Scientist: Let's start with the surface the binder covers. The target is UPF0102 protein UV38_C0001G0144, from an unclassified Candidatus Dependentiae bacterium, and the covered patch is mostly helix, rich in tyrosine and histidine, edged by loops that carry an arginine and a tryptophan.
Target sequence: MNQNAFIGHSGEIEVARYLQKQGYAVKAINHRCRGGEIDVIVENESVRAFVEVKTRSQLYFDITEVVTPAKQRKIIVASYHYNAHAGWPEDKSIRFDVAIVHSGPLGMEVSYYPHAFTPNAEWFS
Starting binder, a 66-residue minibinder: MTMKEMFEQLTPEEQEEARKAYGPFLDEVIANDGDLELIDIFIENLEEINPEAAKKLRKLFDKRKQ

This is the structural model for those sequences.
């Protein structure tokens, strides 16, 4: 791939490219359903990951401040919808990740946080 | 009437089809029965799979909310 080519400004595209370099296959971008949405869905041989993408200005230290409980719910619902239509994976674990796209000294950079959150039976609290 | 009880009003065939498509989602909704919005979302998504089952659940859910 020629890295001198123009790179689009969409954070989702940058994250998808980043994850492809890490060995993931990109399954969907901007998957939406009633009550749910998720920015990027990827797989490798052991994991199906549902990735929320943030174009950031500042992150401090608590990834849960990046993805609110309300946003987590939309992501989880979208994962159920995707899995129902694409098939629930029998041989892979399901993971919910966050990717932060930001400007750094070398241009657009991705900070990747696997296992950023999990479904929680205490959604009411 | 709980979500579990409402789901049990469906026929065995309807229950089986819903579990094949949305089993883990259903488990989560049942575990979080007080979350009325989650029940509503489940029914809306089930409609894409089995409209008749979703219609039955919607009727029961509407009565529960009264």
What touches what?

Colleague: Two binder helices and the loop between them do the work. On helix 2, the binder's A21 makes a backbone H-bond to the target's W88, P24 packs against W88 too, Y22 rests on the target's A84, F25 on its Y80, and E28 on its W123. In the loop, the binder's D35 forms a salt bridge with the target's R73. On helix 3, E37 also pairs with R73 and L38 lies against it, I41 meets the target's G35, E44 and N45 reach R34, and E48 H-bonds to H81 and H85. All of this, structures and outcomes alike, is computed by a prediction model; no experiment has tested it.

Scientist: Trial 1 is N45→H/F61→L. Position 45 is on helix 3, and 61 is on helix 4, away from the target. What happens?

Colleague: Predicted binding is stronger, so both replacements enter the current lead. N45 makes a side-chain H-bond to the backbone of the target's R34. H45 keeps that bond and also packs on the target's C33 and H81. Histidine is polar yet has a flat ring, which probably lets it do both jobs. Residue 61 has no steady contact before or after, so its share is unknown.

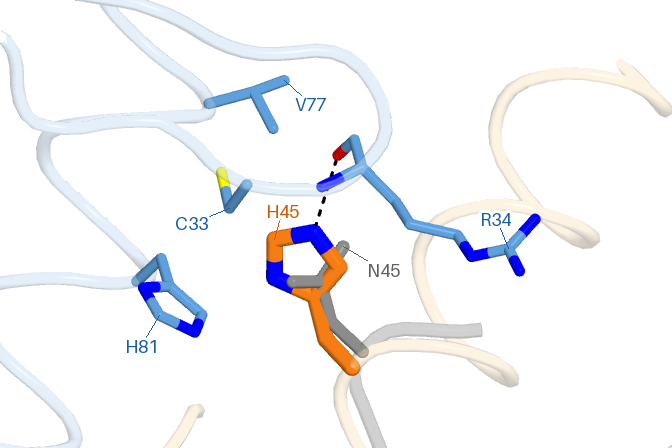
Close-up of N45→H, with the old side chain gray, the new one orange and the target's C33, R34, V77 and H81 blue. The close-ups each come from a single predicted structure, whose polar contacts are dashed; some don't hold up in repeat predictions, and the text doesn't count them.

Scientist: Trial 2 is F25→Y/E48→R. One adds a hydroxyl to a ring on helix 2, the other swaps an acid for a base on helix 3.

Colleague: Predicted binding is much weaker, and the current lead stays. There, F25 packs on the target's V77 and Y80, while E48 H-bonds to H81 and H85. With both replaced, the model no longer settles on a clear pose, so there are no new contacts to read. Losing the negative charge beside two histidines may hurt, but the pair can't be separated.

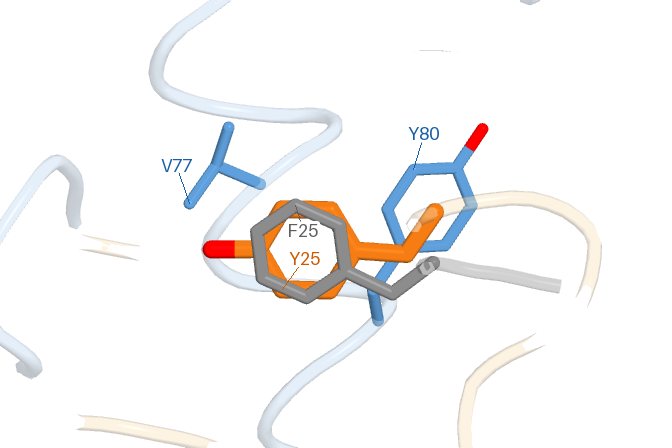
Close-up of F25→Y, with the target's V77 and Y80.

Scientist: Trial 3 is E28→L/H45→F. Both put a greasy side chain where a polar one was.

Colleague: Predicted binding is about level, so neither is carried forward. E28 only grazes the target's Y80, whereas L28 packs on Y80 and F124. F45 touches C33, R34, V77 and H81, but it gives up the H-bond to R34's backbone, since phenylalanine's side chain has no polar group. The binder's I41 also loses its contact with G35. Gains and losses may roughly cancel.

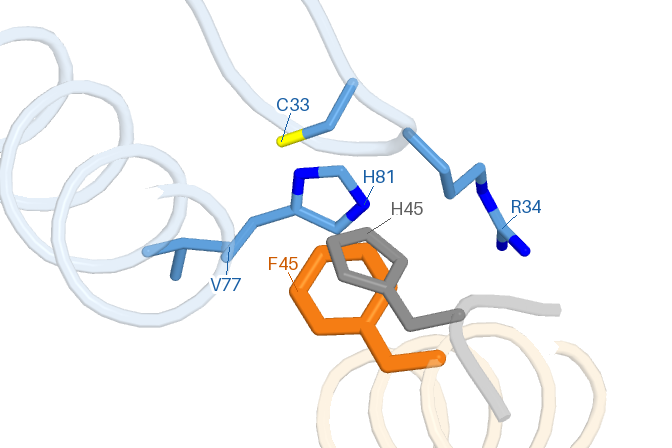
Close-up of H45→F, with the target's C33, R34, V77 and H81.

Scientist: Trial 4 is A21→E/E44→D. A small residue near W88 becomes a charged one, and an acid facing R34 gets shorter.

Colleague: Predicted binding is much weaker; the current lead is unchanged. D44 still packs on the target's R34 and keeps the salt bridge, as E44 does. E21, though, loses the backbone H-bond to W88 and merely brushes A84 and W88. The contacts therefore point to position 21, where a larger, charged side chain may not fit, though neither replacement is tried alone.

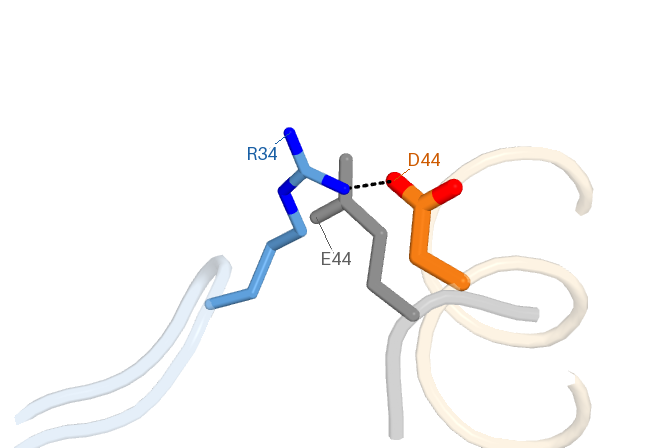
Close-up of E44→D, with the target's R34.

Scientist: Trial 5 is P24→Y/I41→P. Proline leaves helix 2, and another arrives in helix 3.

Colleague: Predicted binding is much weaker, and neither replacement is kept. In the current lead, P24 packs on the target's W88 and I41 on R34 and G35. The variant has no clear pose. Proline tends to break a helix, and position 41 is within one, so P41 is a likely culprit, but Y24 could contribute.

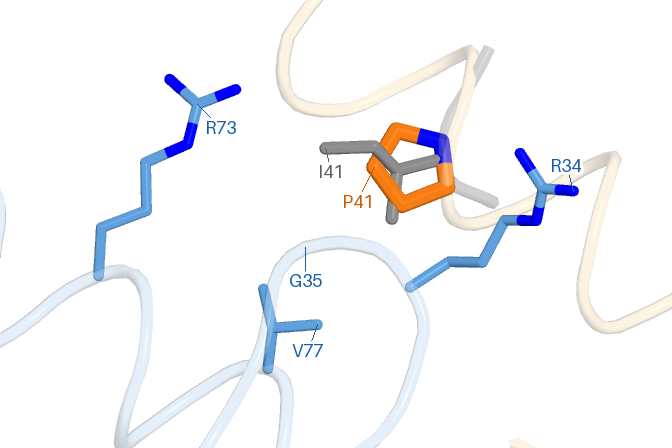
Close-up of I41→P, the variant laid onto the earlier design's pose, with the target's R34, G35, R73 and V77.

Scientist: Trial 6 is K20→L/E28→R. Both are on helix 2, and position 28 now gets a long, positive side chain.

Colleague: Predicted binding is weaker, though not drastically, so the current lead holds. Oddly, contacts increase: R28 H-bonds to the target's Y80 and to N120's backbone, and packs on Y80, P119, N120, A121 and W123. The binder's N32 gains an H-bond to A121's backbone. Residue 20 hardly meets W88 either way. The contacts don't explain the drop, a reminder that more of them need not mean stronger predicted binding.

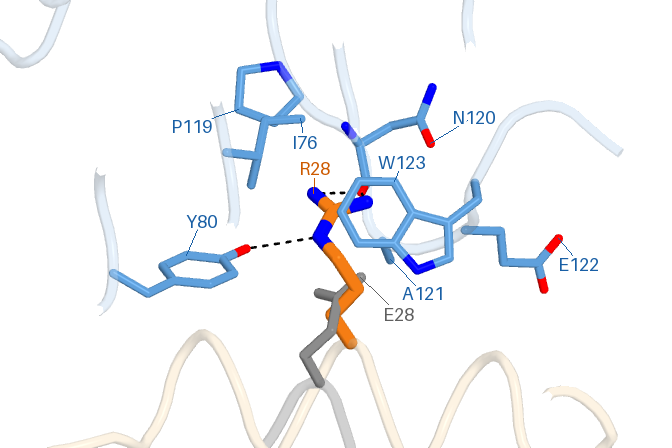
Close-up of E28→R, with the target's I76, Y80, P119, N120, A121, E122 and W123.

Scientist: Trial 7 is I41→F/I49→L, two changes among apolar side chains on helix 3.

Colleague: Predicted binding is much weaker, and the current lead stays. I41 sits on the target's R34 and G35, while I49 only grazes H85. No clear pose survives. Phenylalanine is bulkier than isoleucine and may not fit at 41, but L49 is there as well, so that remains a guess.

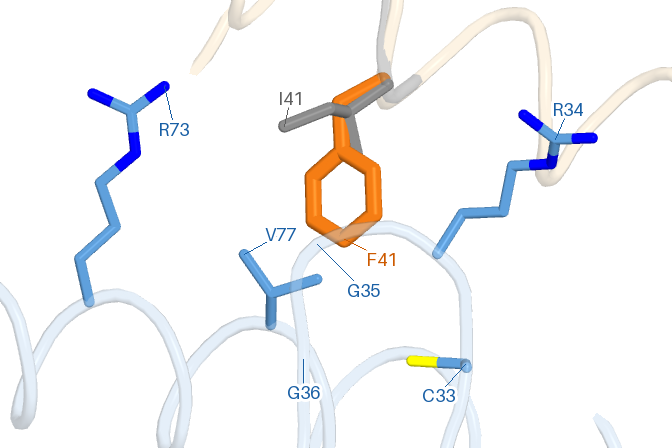
Close-up of I41→F, the variant laid onto the earlier design's pose, with the target's C33, R34, G35, G36, R73 and V77.

Scientist: Trial 8 is A21→G/Y22→R. Neighbours on helix 2 change together, one losing its methyl, the other its ring.

Colleague: Predicted binding is much weaker; neither goes forward. A21 gives the backbone H-bond to the target's W88, and Y22 packs on Y80, H81 and A84. The variant finds no clear pose. Arginine brings a charge and no aromatic ring to a spot where Y22 lies among largely apolar and aromatic neighbours, which probably costs something, but G21 may matter too.

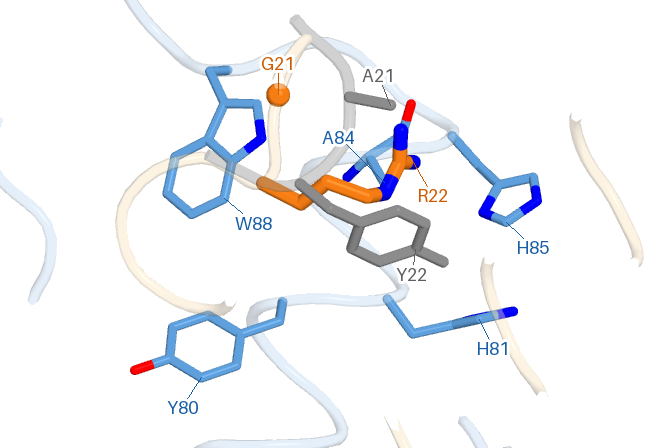
Close-up of Y22→R and A21→G, the variant laid onto the earlier design's pose, with the target's Y80, H81, A84, H85 and W88.

Scientist: Trial 9 is E37→N/I41→F. The phenylalanine at 41 returns with a different partner, one that removes a charge near R73.

Colleague: Predicted binding is much weaker, so the current lead is unchanged. E37 only skims the target's R73 in this lead, and I41 packs on R34 and G35. Again there is no clear pose. F41 now fails in two pairings, which strengthens the suspicion about its size, but N37 also removes a negative charge facing an arginine.

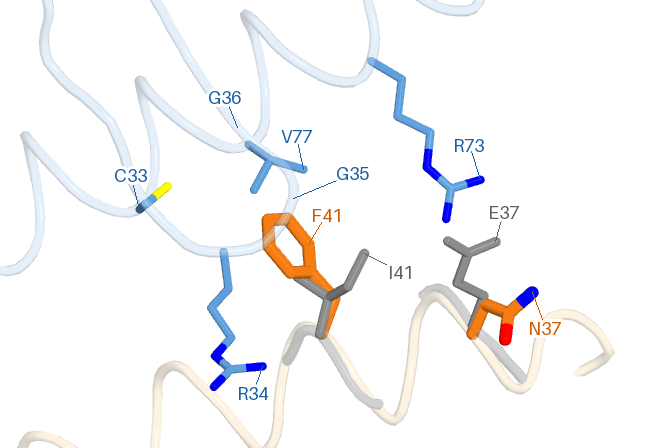
Close-up of I41→F and E37→N, the variant laid onto the earlier design's pose, with the target's C33, R34, G35, G36, R73 and V77.

Scientist: Trial 10 is D35→L/E48→K. Both acids go, one in the loop and one on helix 3.

Colleague: Predicted binding is much weaker, and both acids stay in the current lead. D35 holds a salt bridge with the target's R73, and E48 H-bonds to H81 and H85. The variant has no clear pose. Leucine can't pair with an arginine's charge, and lysine reverses the charge near the histidines; either loss could be responsible.

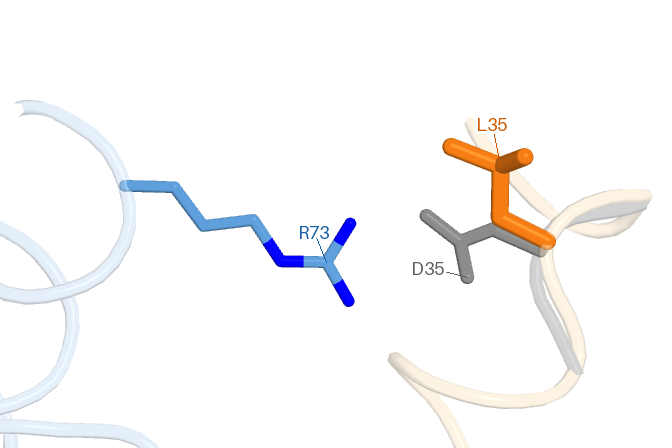
Close-up of D35→L, the variant laid onto the earlier design's pose, with the target's R73.

Scientist: Trial 11 is E28→A/A54→G. Position 28 comes up again, now with a small side chain, and 54 is on helix 4, off the interface.

Colleague: Predicted binding is stronger, and both replacements join the current lead. E28 barely meets the target's Y80, while A28 packs on F124, as the binder's N32 and L38 now do too. A small, apolar side chain probably sits more easily by that aromatic ring than a charged one. G54 touches nothing steadily, so its part is unclear.

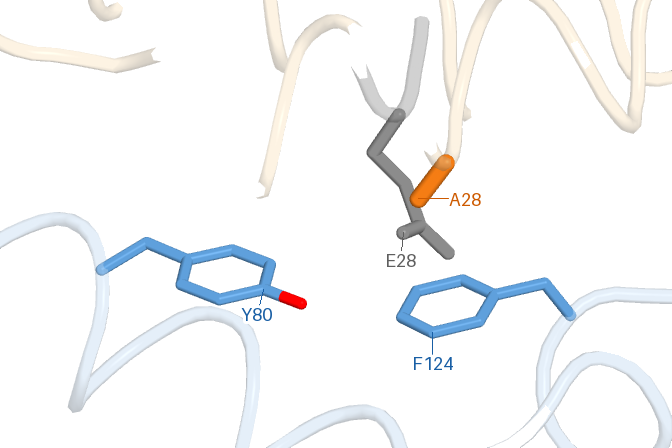
Close-up of E28→A, with the target's Y80 and F124.

Scientist: Trial 12 is N32→S/I41→L. One trims a loop residue, the other only reshapes an apolar side chain.

Colleague: Predicted binding is much weaker, so neither is kept. N32 packs on the target's F124, but S32 just grazes W123. L41 still packs on R34 and touches G35 as well. Elsewhere the binder's L38 loses F124, Y22 loses H81 and D40 loses its salt bridge with R34, while A28 gains W123. The smaller S32 may loosen the F124 contacts, though L41 can't be cleared.

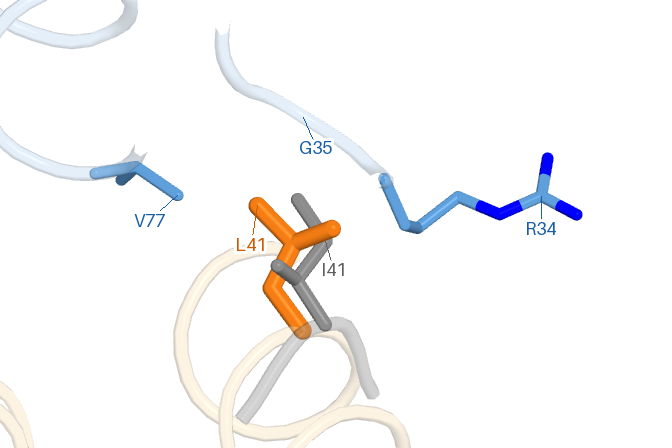
Close-up of I41→L, with the target's R34, G35 and V77.

Scientist: Trial 13 is A21→F/E48→K. A large ring goes in near W88, and lysine is back at 48.

Colleague: Predicted binding is much weaker; the current lead stays. F21 keeps the backbone H-bond to the target's W88 and adds packing on A84. K48, by contrast, has no steady contact, so the H-bonds to H81 and H85 are gone, and Y22 loses H81. The visible damage is mostly at 48, where the charge is reversed, but F21's bulk may also count.

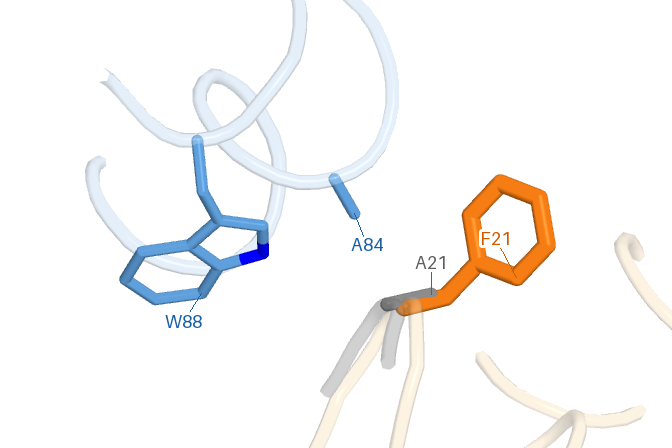
Close-up of A21→F, with the target's A84 and W88.

Scientist: Trial 14 is E16→A/E44→A. Two acids become alanine, one away from the target and one against R34.

Colleague: Predicted binding is stronger, and both alanines enter the current lead. E44 packs on the target's R34 and forms a salt bridge with it; A44 keeps only the packing. Y22 also loses H81. The contacts don't explain the gain, though the binder's D40 still pairs with R34, which may make E44's charge dispensable. Residue 16 has no steady contact in either version.

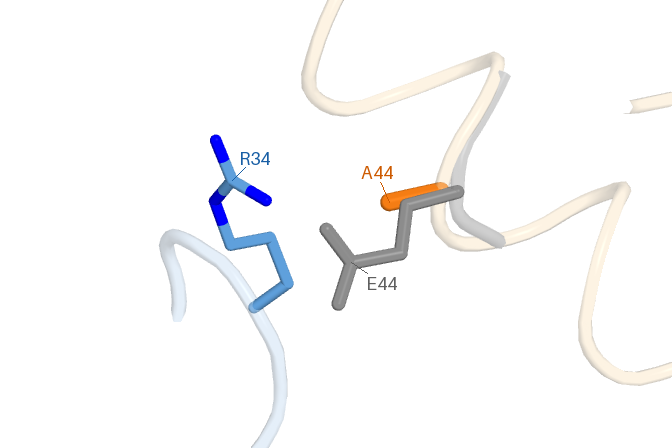
Close-up of E44→A, with the target's R34.

Scientist: Trial 15 is A44→V/I49→V, where the new alanine grows slightly and an isoleucine shrinks.

Colleague: Predicted binding is much weaker, and neither valine is kept. V44 packs on the target's R34 just as A44 does, and H45 gains a contact there. V49 loses I49's faint touch on H85, and E48 loses its H-bond to H85. That lost bond is the clearest cost, but it seems small for so large a drop.

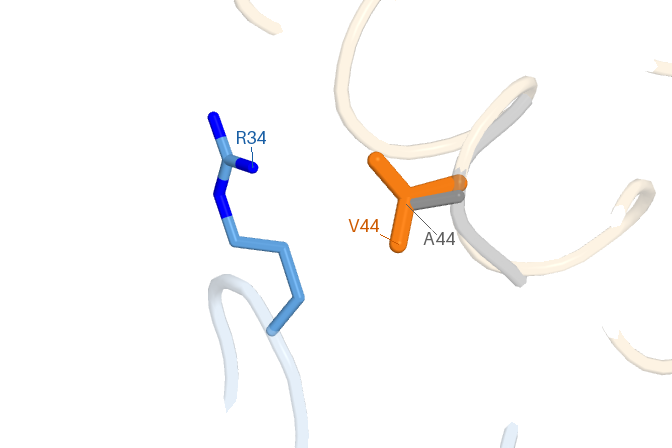
Close-up of A44→V, with the target's R34.

Scientist: Trial 16 is P24→D/F25→L. Both change the apolar stretch of helix 2.

Colleague: Predicted binding is much weaker, so the current lead stands. P24 packs on the target's W88, and F25 on V77 and Y80. The variant has no clear pose. A charged aspartate is a poor match for W88's ring, and leucine lacks the aromatic ring F25 offers Y80; either may be to blame.

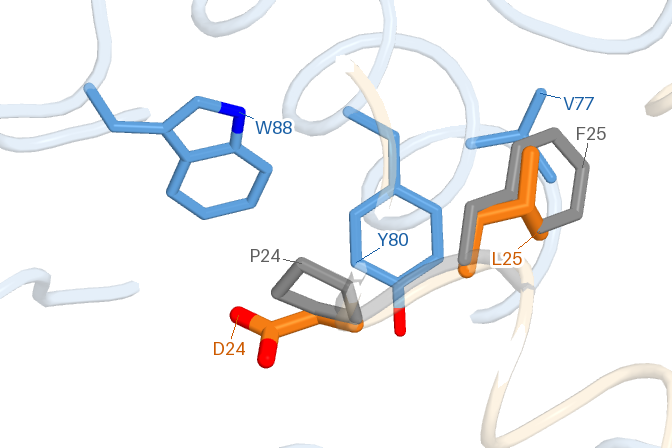
Close-up of F25→L and P24→D, the variant laid onto the earlier design's pose, with the target's V77, Y80 and W88.

Scientist: That was the last trial. Which design comes out on top?

Colleague: The lead from trial 14, carrying E16→A, E28→A, E44→A, N45→H, A54→G and F61→L. Its predicted binding is far stronger than the starting design's, and its predicted pose is clear.
Best design: MTMKEMFEQLTPEEQAEARKAYGPFLDAVIANDGDLELIDIFIAHLEEINPEAGKKLRKLLDKRKQ

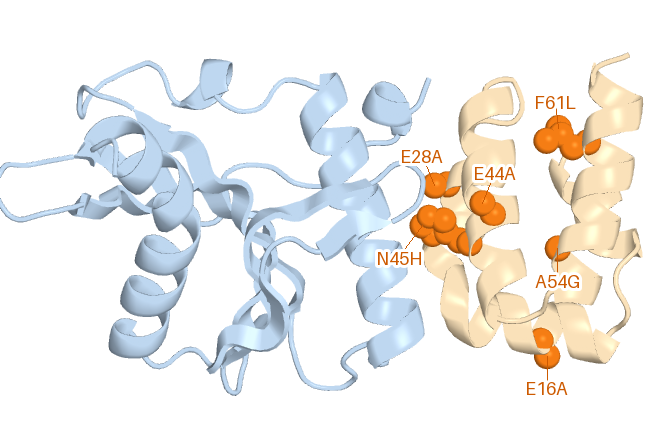
The whole final complex, with the target pale blue, the binder pale orange and the side chains that differ from the start shown as orange spheres.

Scientist: So what does this target want from a binder?

Colleague: The predictions favor an apolar, partly aromatic helix 2: A21 and P24 at the target's W88, Y22 on Y80 and A84, F25 on V77 and Y80. Every replacement tried at these four positions comes with much weaker predicted binding, though always alongside another change. At 28, beside F124, small and apolar looks best; leucine comes out level and arginine weaker, each with a partner.

Acids suit the positive side of the patch: D35 and E37 facing R73, D40 facing R34, and E48 by H81 and H85. Avoid a basic residue at 48, which fares badly in all three of its pairings. Keep isoleucine at 41, since proline, phenylalanine and leucine all coincide with large losses. At 45, histidine combines ring packing with an H-bond to R34's backbone. At 44, alanine is favored over glutamate, while valine and aspartate appear only in much weaker variants. Asparagine at 32 seems worth keeping for its contact with F124. What E16→A, A54→G and F61→L add, away from the interface, stays open.